Designing a minibinder against a Brix domain protein

The surface covered by this binder lay on a Brix domain-containing protein from Methanobrevibacter sp. It consisted of several strands, where hydrophobic side chains sat among lysines, and neighboring loops rich in arginine and lysine.

Target sequence: MLISTSRKPSQKTRKFCKTLARTTDSTSVNRGKMNMRELLLKALELDEFNLAIVNEIKGNPSKITFYSNKGEILLVILISASVESETLNMALSQLKIVSEVEKLNVLSEILDIELVDKAEDNCIFISSSDDLVAKINFFNKFGEKNKFQINVKKILEVAHD

Starting binder, 80 residues long: NLNADLYAIYQLGNYRFVAEAYELPDGEWMVFIEYVDLDNPDEDPDHASIPPEELEGFDLEEVREKVKEKVLETLKELEQ

Structure prediction before any mutation:
Amino acid sequence: MLISTSRKPSQKTRKFCKTLARTTDSTSVNRGKMNMRELLLKALELDEFNLAIVNEIKGNPSKITFYSNKGEILLVILISASVESETLNMALSQLKIVSEVEKLNVLSEILDIELVDKAEDNCIFISSSDDLVAKINFFNKFGEKNKFQINVKKILEVAHD
Amino acid sequence: NLNADLYAIYQLGNYRFVAEAYELPDGEWMVFIEYVDLDNPDEDPDHASIPPEELEGFDLEEVREKVKEKVLETLKELEQ
């Protein structure tokens, strides 16, 4: 997946995109002056089929829109995130997704990462929460939880015409 | 189109603003405001922000008024 941002992202949003790339076997690129068409062409050039755009509120990463290689919206989530400097220690070619939230199972297809019933290490773990729609945690190859966490506050419905 | 609780377009001065607002399950609000210079419409939109604490306890009409206020404030800054 190719990851980029809205225009003039904060340093926190830039760091979020880099960390997201390193935890999902994705590529992060600076937005610069590229429009959506140019970003989709950049994704194709890099052998990335899907595109994620991160929007911010007051310098905080707050929305992720996932696009197909045709520019169709696949998923939209409203988020908050913890972003800290850490050694991630993830084996990217061996990543699995474990999900307790069915509406987010589509992330397996978007990221091209196998959805499994159980994993003890080296996984993306999507859990339900009383306070949030979901939490996304990242477990390293030693089974330790990284500090990087995405809180899913809302999953937006995509209107079809 | 996403099902936003507020979707508003303002074409003011030399700019077009698009605002989207979403009510979270806990009653908080998240507001996204993008704008483009109509003289350079192929450039990526820029953005403006409303601190979420300024929206605490708002209903939809209060959010609408706050968004309009932010759009007008941003326009004044752009026209300096």

The binder met this surface mainly with its second and third strands and the loop that followed them. In each trial, a script made one or two substitutions in the incumbent, the best design up to that point. All structures and changes in binding were computed predictions, and none was measured experimentally.

Trial 1 made L24F in the binder's second strand and came out level in the prediction. Leucine had rested against target K153 and K154, and phenylalanine kept both while also reaching target L78. The extra contact brought no evident benefit, so the starting design remained the incumbent.

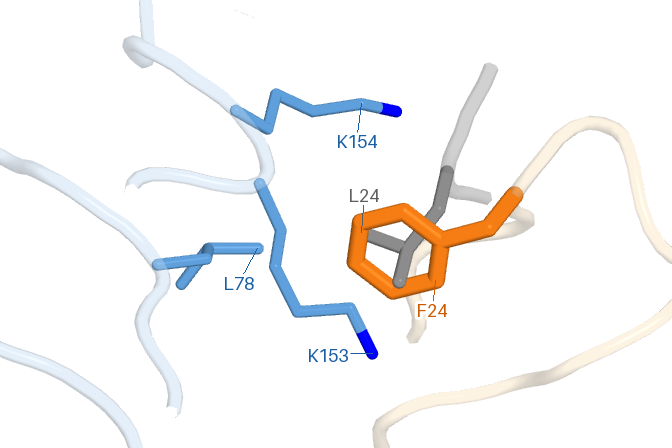
Binder L24F, with the old side chain in gray, the new one in orange, and target L78, K153 and K154 in blue. The close-ups each come from a single predicted structure, whose polar contacts are dashed; the discussion ignores those that don't recur across predictions.

Trial 2, P51G, was predicted to stabilize the complex. In the loop after the third strand, proline had leaned on target K58, which glycine only grazed. Binder P52 lost its contact with target I57, while binder E28 gained a salt bridge to target K153. A more flexible loop may have let the binder settle differently, though the contacts offered no clear explanation. This design became the incumbent.

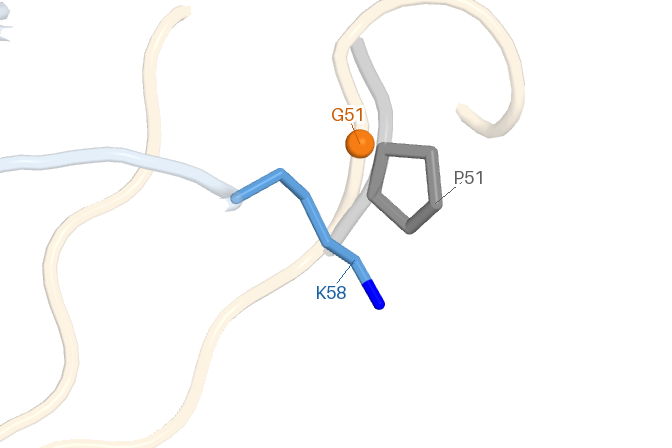
Binder P51G beside target K58.

Trial 3 combined E28Y and M30L in the third strand and came out far behind in the prediction. Tyrosine gave up the salt bridge to target K153 and found no lasting partner. Leucine kept methionine's contacts with target I57 and L78 but lost S62, and binder L24 slipped off target K154. Either the lost charge or the shorter, branched side chain could have been responsible, and both substitutions were dropped.

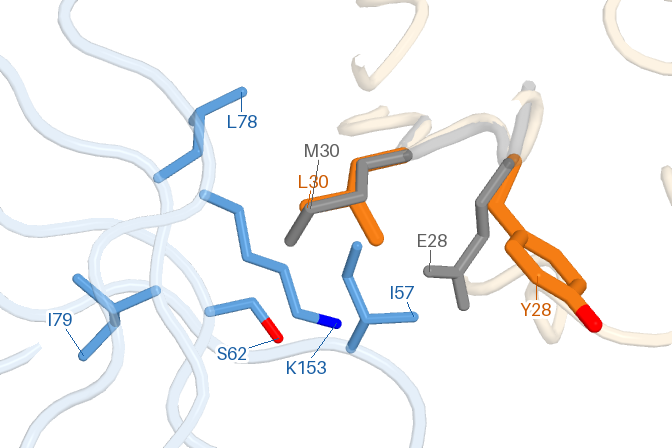
Binder E28Y and M30L with target I57, S62, L78 and K153.

In trial 4, F32L was predicted to destabilize the complex severely. From the third strand, phenylalanine had spanned target N55, I57, S62, K63 and L78, whereas leucine reached only I57 and K63. Hydrophobicity alone was apparently insufficient on a patch that suited a broad, flat ring, and F32 stayed.

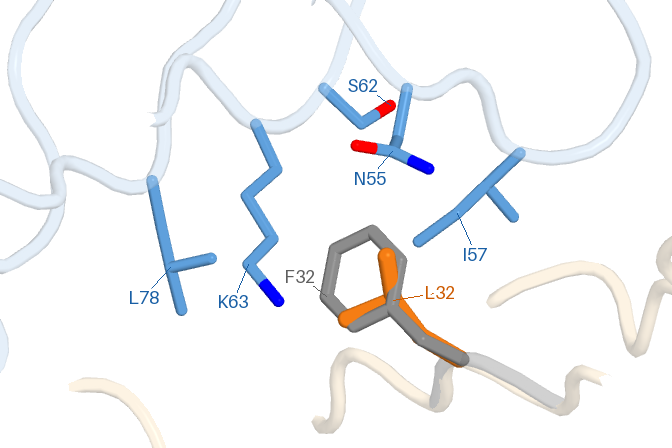
Binder F32L among target N55, I57, S62, K63 and L78.

Trial 5 introduced L24W, which fell far behind the incumbent in the prediction and was discarded. Tryptophan touched target L132 and K153 and hydrogen-bonded to the K153 backbone. However, leucine's contact with target K154 disappeared, as did the salt bridge from binder E28 to target K153. Since phenylalanine had been tolerated here, the still larger ring system probably disturbed the local fit.

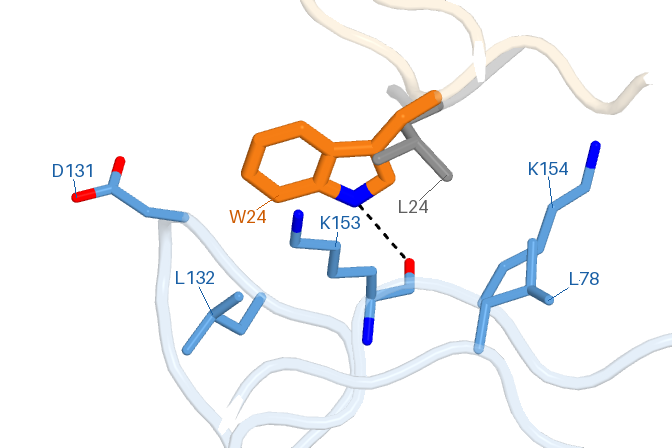
Binder L24W near target L132, K153 and K154.

With D42E, trial 6 left predicted stability about where it was. This loop aspartate had no consistent partner, and the longer glutamate merely brushed target N35. The same charge with slightly more reach seemed to matter little, and the incumbent stood.

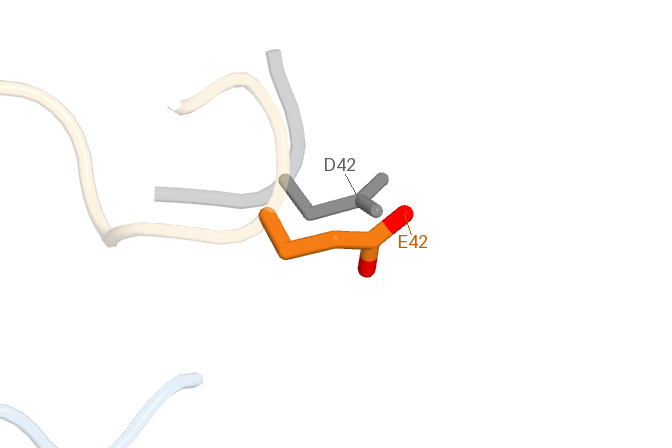
Binder D42E, with no target residue near enough to be drawn.

Trial 7, L2M, also finished even in the prediction. Near the binder's N terminus, leucine had lain against target V76 and L156. Methionine held neither, although binder H47 gained contact with target E56 elsewhere. The terminal contacts therefore looked dispensable, but without a gain L2 was retained.

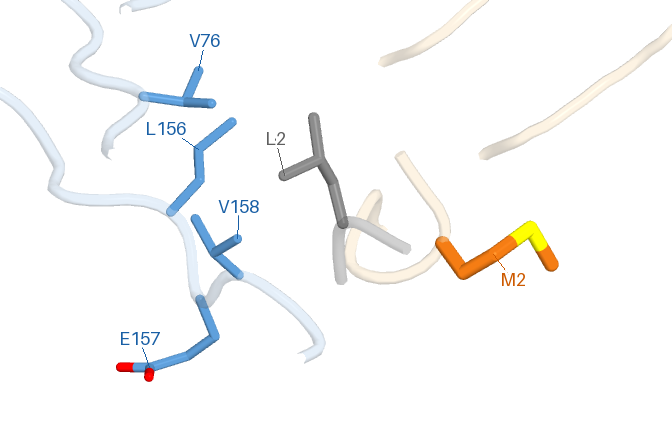
Binder L2M near target V76, L156 and V158.

Trial 8 tested P25W and produced no appreciable change in the prediction. Proline, in the loop after the second strand, had only skimmed target K153. Tryptophan lay against target D131 and hydrogen-bonded to its backbone, but covering a polar loop residue may have offered little net reward. It was not kept.

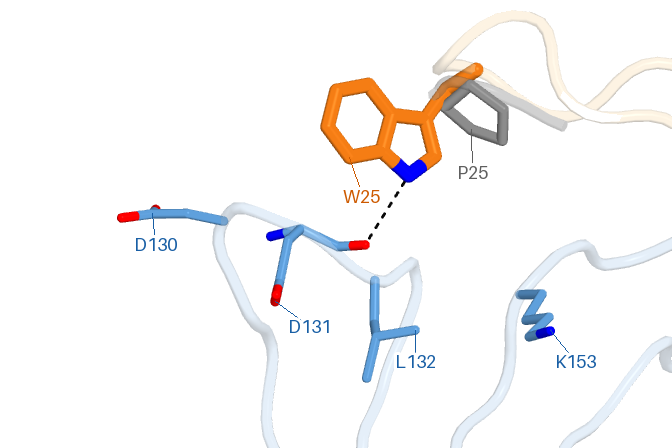
Binder P25W with target D130, D131, L132 and K153.

In trial 9, L24M tied with the incumbent in the prediction and was set aside. Like phenylalanine, methionine preserved the contacts with target K153 and K154 and added L78. Every tolerated residue at this position thus touched both lysines, which may have mattered more than extra reach.

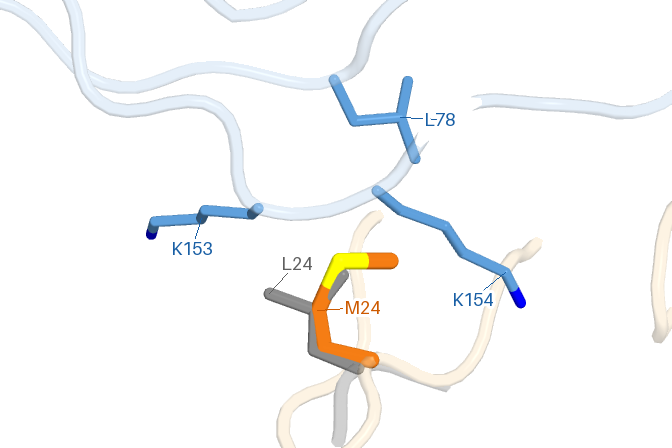
Binder L24M beside target L78, K153 and K154.

Trial 10 paired V31W with D42Y and was predicted to destabilize the complex greatly. Binder V31, in the third strand, had made only glancing contact with target I57, and D42 had no regular partner. The altered binder could not be placed reliably on the target, leaving no new contacts to interpret. Tryptophan might have disrupted the binder's own fold, but its effect could not be separated from tyrosine's. Neither was carried forward.

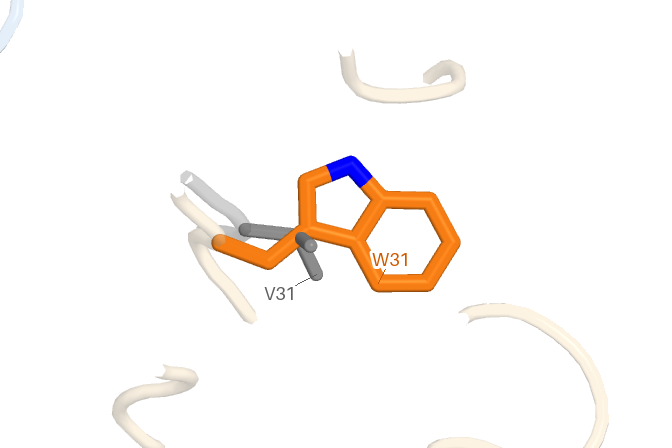
Binder V31W, with no target residue close enough to show.

Trial 11, Y22A, came out behind in the prediction. The second-strand tyrosine had covered target L78 and L156, while alanine scarcely reached these or target K154. Binder L2 also lost touch with target L156. Removing the ring probably left the two target leucines less well buried, and Y22 was kept.

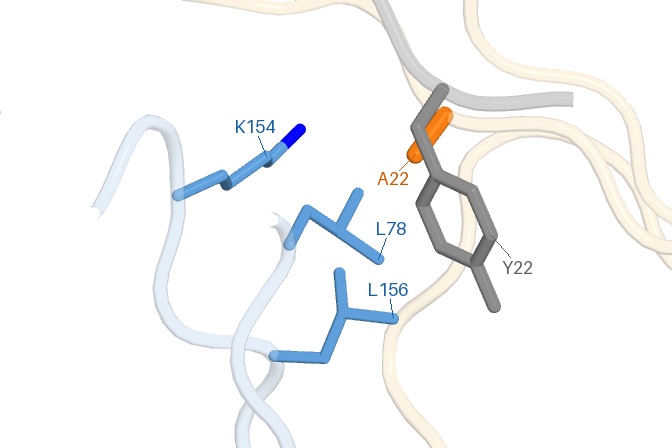
Binder Y22A facing target L78, K154 and L156.

Trial 12 brought E23K and P25M together and came out ahead in the prediction. Lysine preserved the hydrogen bond from the binder's backbone to target K154. Methionine replaced proline's faint contact with target K153 by settling against target L132 and V133. That hydrophobic match was a plausible source of the gain, but the charge reversal could also have contributed, and neither substitution was tried alone. Both entered the incumbent.

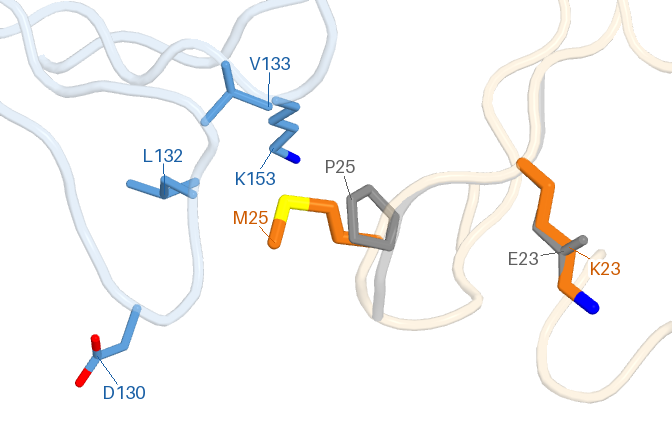
Binder E23K and P25M with target L132, V133 and K153.

In trial 13, E54P was predicted to destabilize the complex and was rejected. Both loop residues made only marginal contact with target K58, and binder M25 lost its contact with target V133. Proline may have constrained the loop or removed a weak attraction to the lysine, but the contacts did not settle the cause.

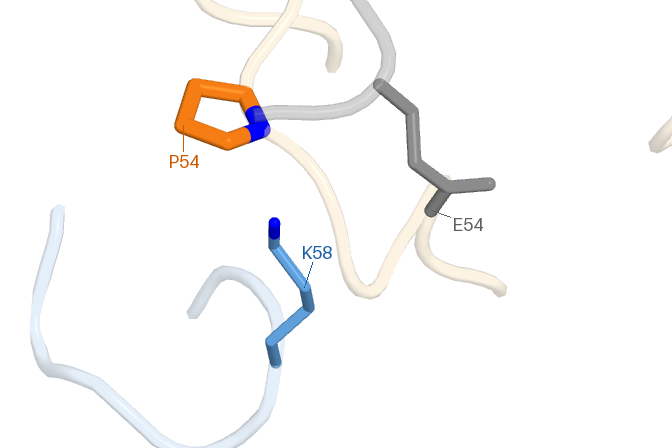
Binder E54P near target K58, with the old binder laid onto the new pose.

Trial 14 made D44A, and the design moved ahead in the prediction. In the loop after the third strand, aspartate had touched target R7 and formed a salt bridge with target R31. Alanine surrendered the bridge but stayed against R31, kept the backbone hydrogen bond to R7, and met target K33 through both packing and a backbone-to-backbone hydrogen bond.

Nearby, binder P45 formed a backbone hydrogen bond with target R7, binder E43 reached target K33, and binder E34 hydrogen-bonded to target S6, although binder M25 lost target V133. The smaller side chain probably let the loops approach closely enough to outweigh the lost charge pair. D44A joined the incumbent.

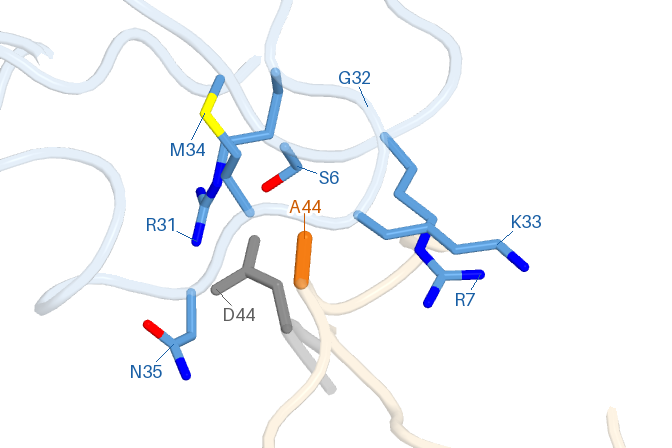
Binder D44A among target S6, R7, R31 and K33.

Trial 15, G51P, restored the original proline and was neutral in the prediction. Firmer contact with target K58 returned, as did that between binder P52 and target I57, while binder A44 lost its hydrogen bond to target R7. Glycine's earlier advantage thus seemed to depend on the surrounding sequence. The incumbent kept G51.

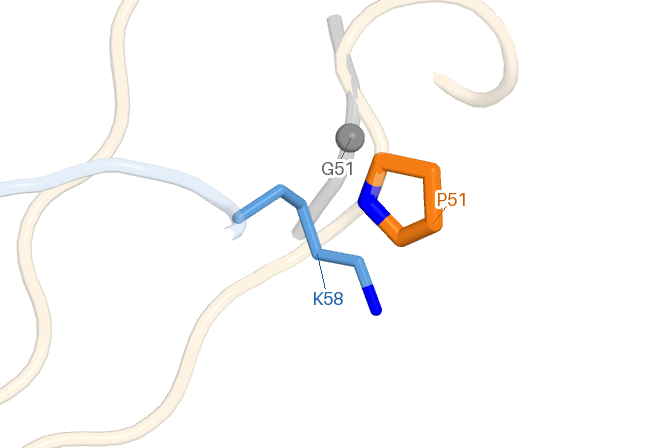
Binder G51P next to target K58.

For trial 16, H47E, the prediction showed neither gain nor loss. This loop histidine had hydrogen-bonded to the backbone of target R7 and rested on target E56. Glutamate instead bonded to target S6, N55 and the E56 backbone, but placed its negative charge near that of E56. Binder E34, A44 and D46 also lost their bonds to target S6, R7 and K8, respectively. The exchanges apparently cancelled, and H47 stayed.

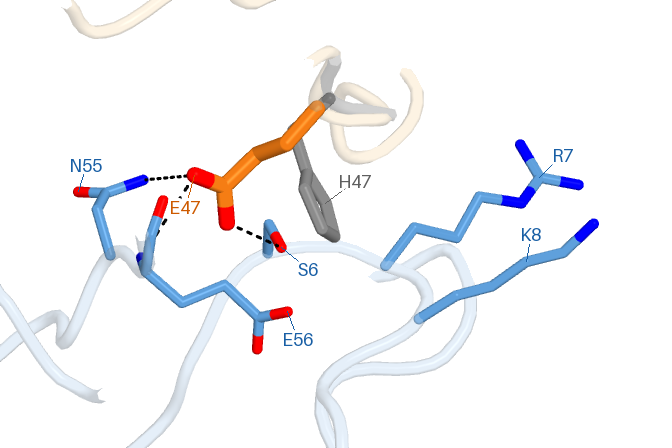
Binder H47E with target S6, R7, K8, N55 and E56.

Trial 17 tried N1Y and ended level with the incumbent in the prediction. Tyrosine retained asparagine's backbone hydrogen bond with target A159 and added packing there, while binder A44 lost its bond to target R7. A backbone interaction can accommodate different side chains, which may explain the indifference. The substitution was not adopted.

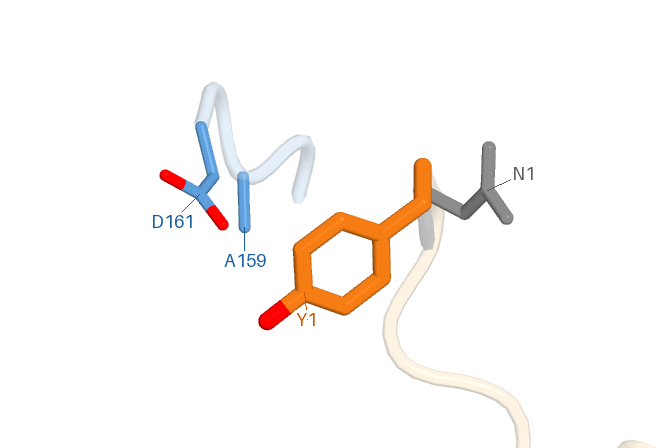
Binder N1Y near target A159 and D161.

The best design overall was the one from trial 14, carrying E23K, P25M, D44A and P51G. It came out far ahead of the starting binder in the prediction, with a confidently modelled interface.

Final sequence: NLNADLYAIYQLGNYRFVAEAYKLMDGEWMVFIEYVDLDNPDEAPDHASIGPEELEGFDLEEVREKVKEKVLETLKELEQ

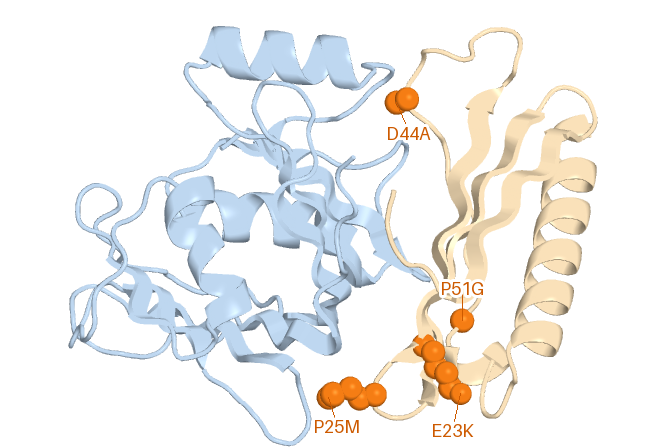
The final complex, with the target in pale blue, the binder in pale orange, and side chains that differ from the start as orange spheres.

Against this target, the predictions favored aromatic side chains over the hydrophobic parts of the strands: binder F32 across target I57, L78 and their neighbors, and binder Y22 over target L78 and L156. Shrinking either was costly, especially F32. Binder position 24 accepted leucine, methionine or phenylalanine against target K153 and K154, but not tryptophan. Binder E28 and M30 were best kept, and K23 with M25 was preferred, though each pair was judged only as a unit.

At the target's basic loops, the predictions favored a small alanine at binder position 44, with close backbone pairing, over a salt-bridging aspartate. Glycine at binder position 51 helped in one setting and matched proline in another, while the substitutions at positions 1, 2 and 47 made little difference. The predictions argued against proline at binder position 54 and the bulky V31W and D42Y combination, and they repeatedly gave no reward for a larger side chain simply because it touched more of the target.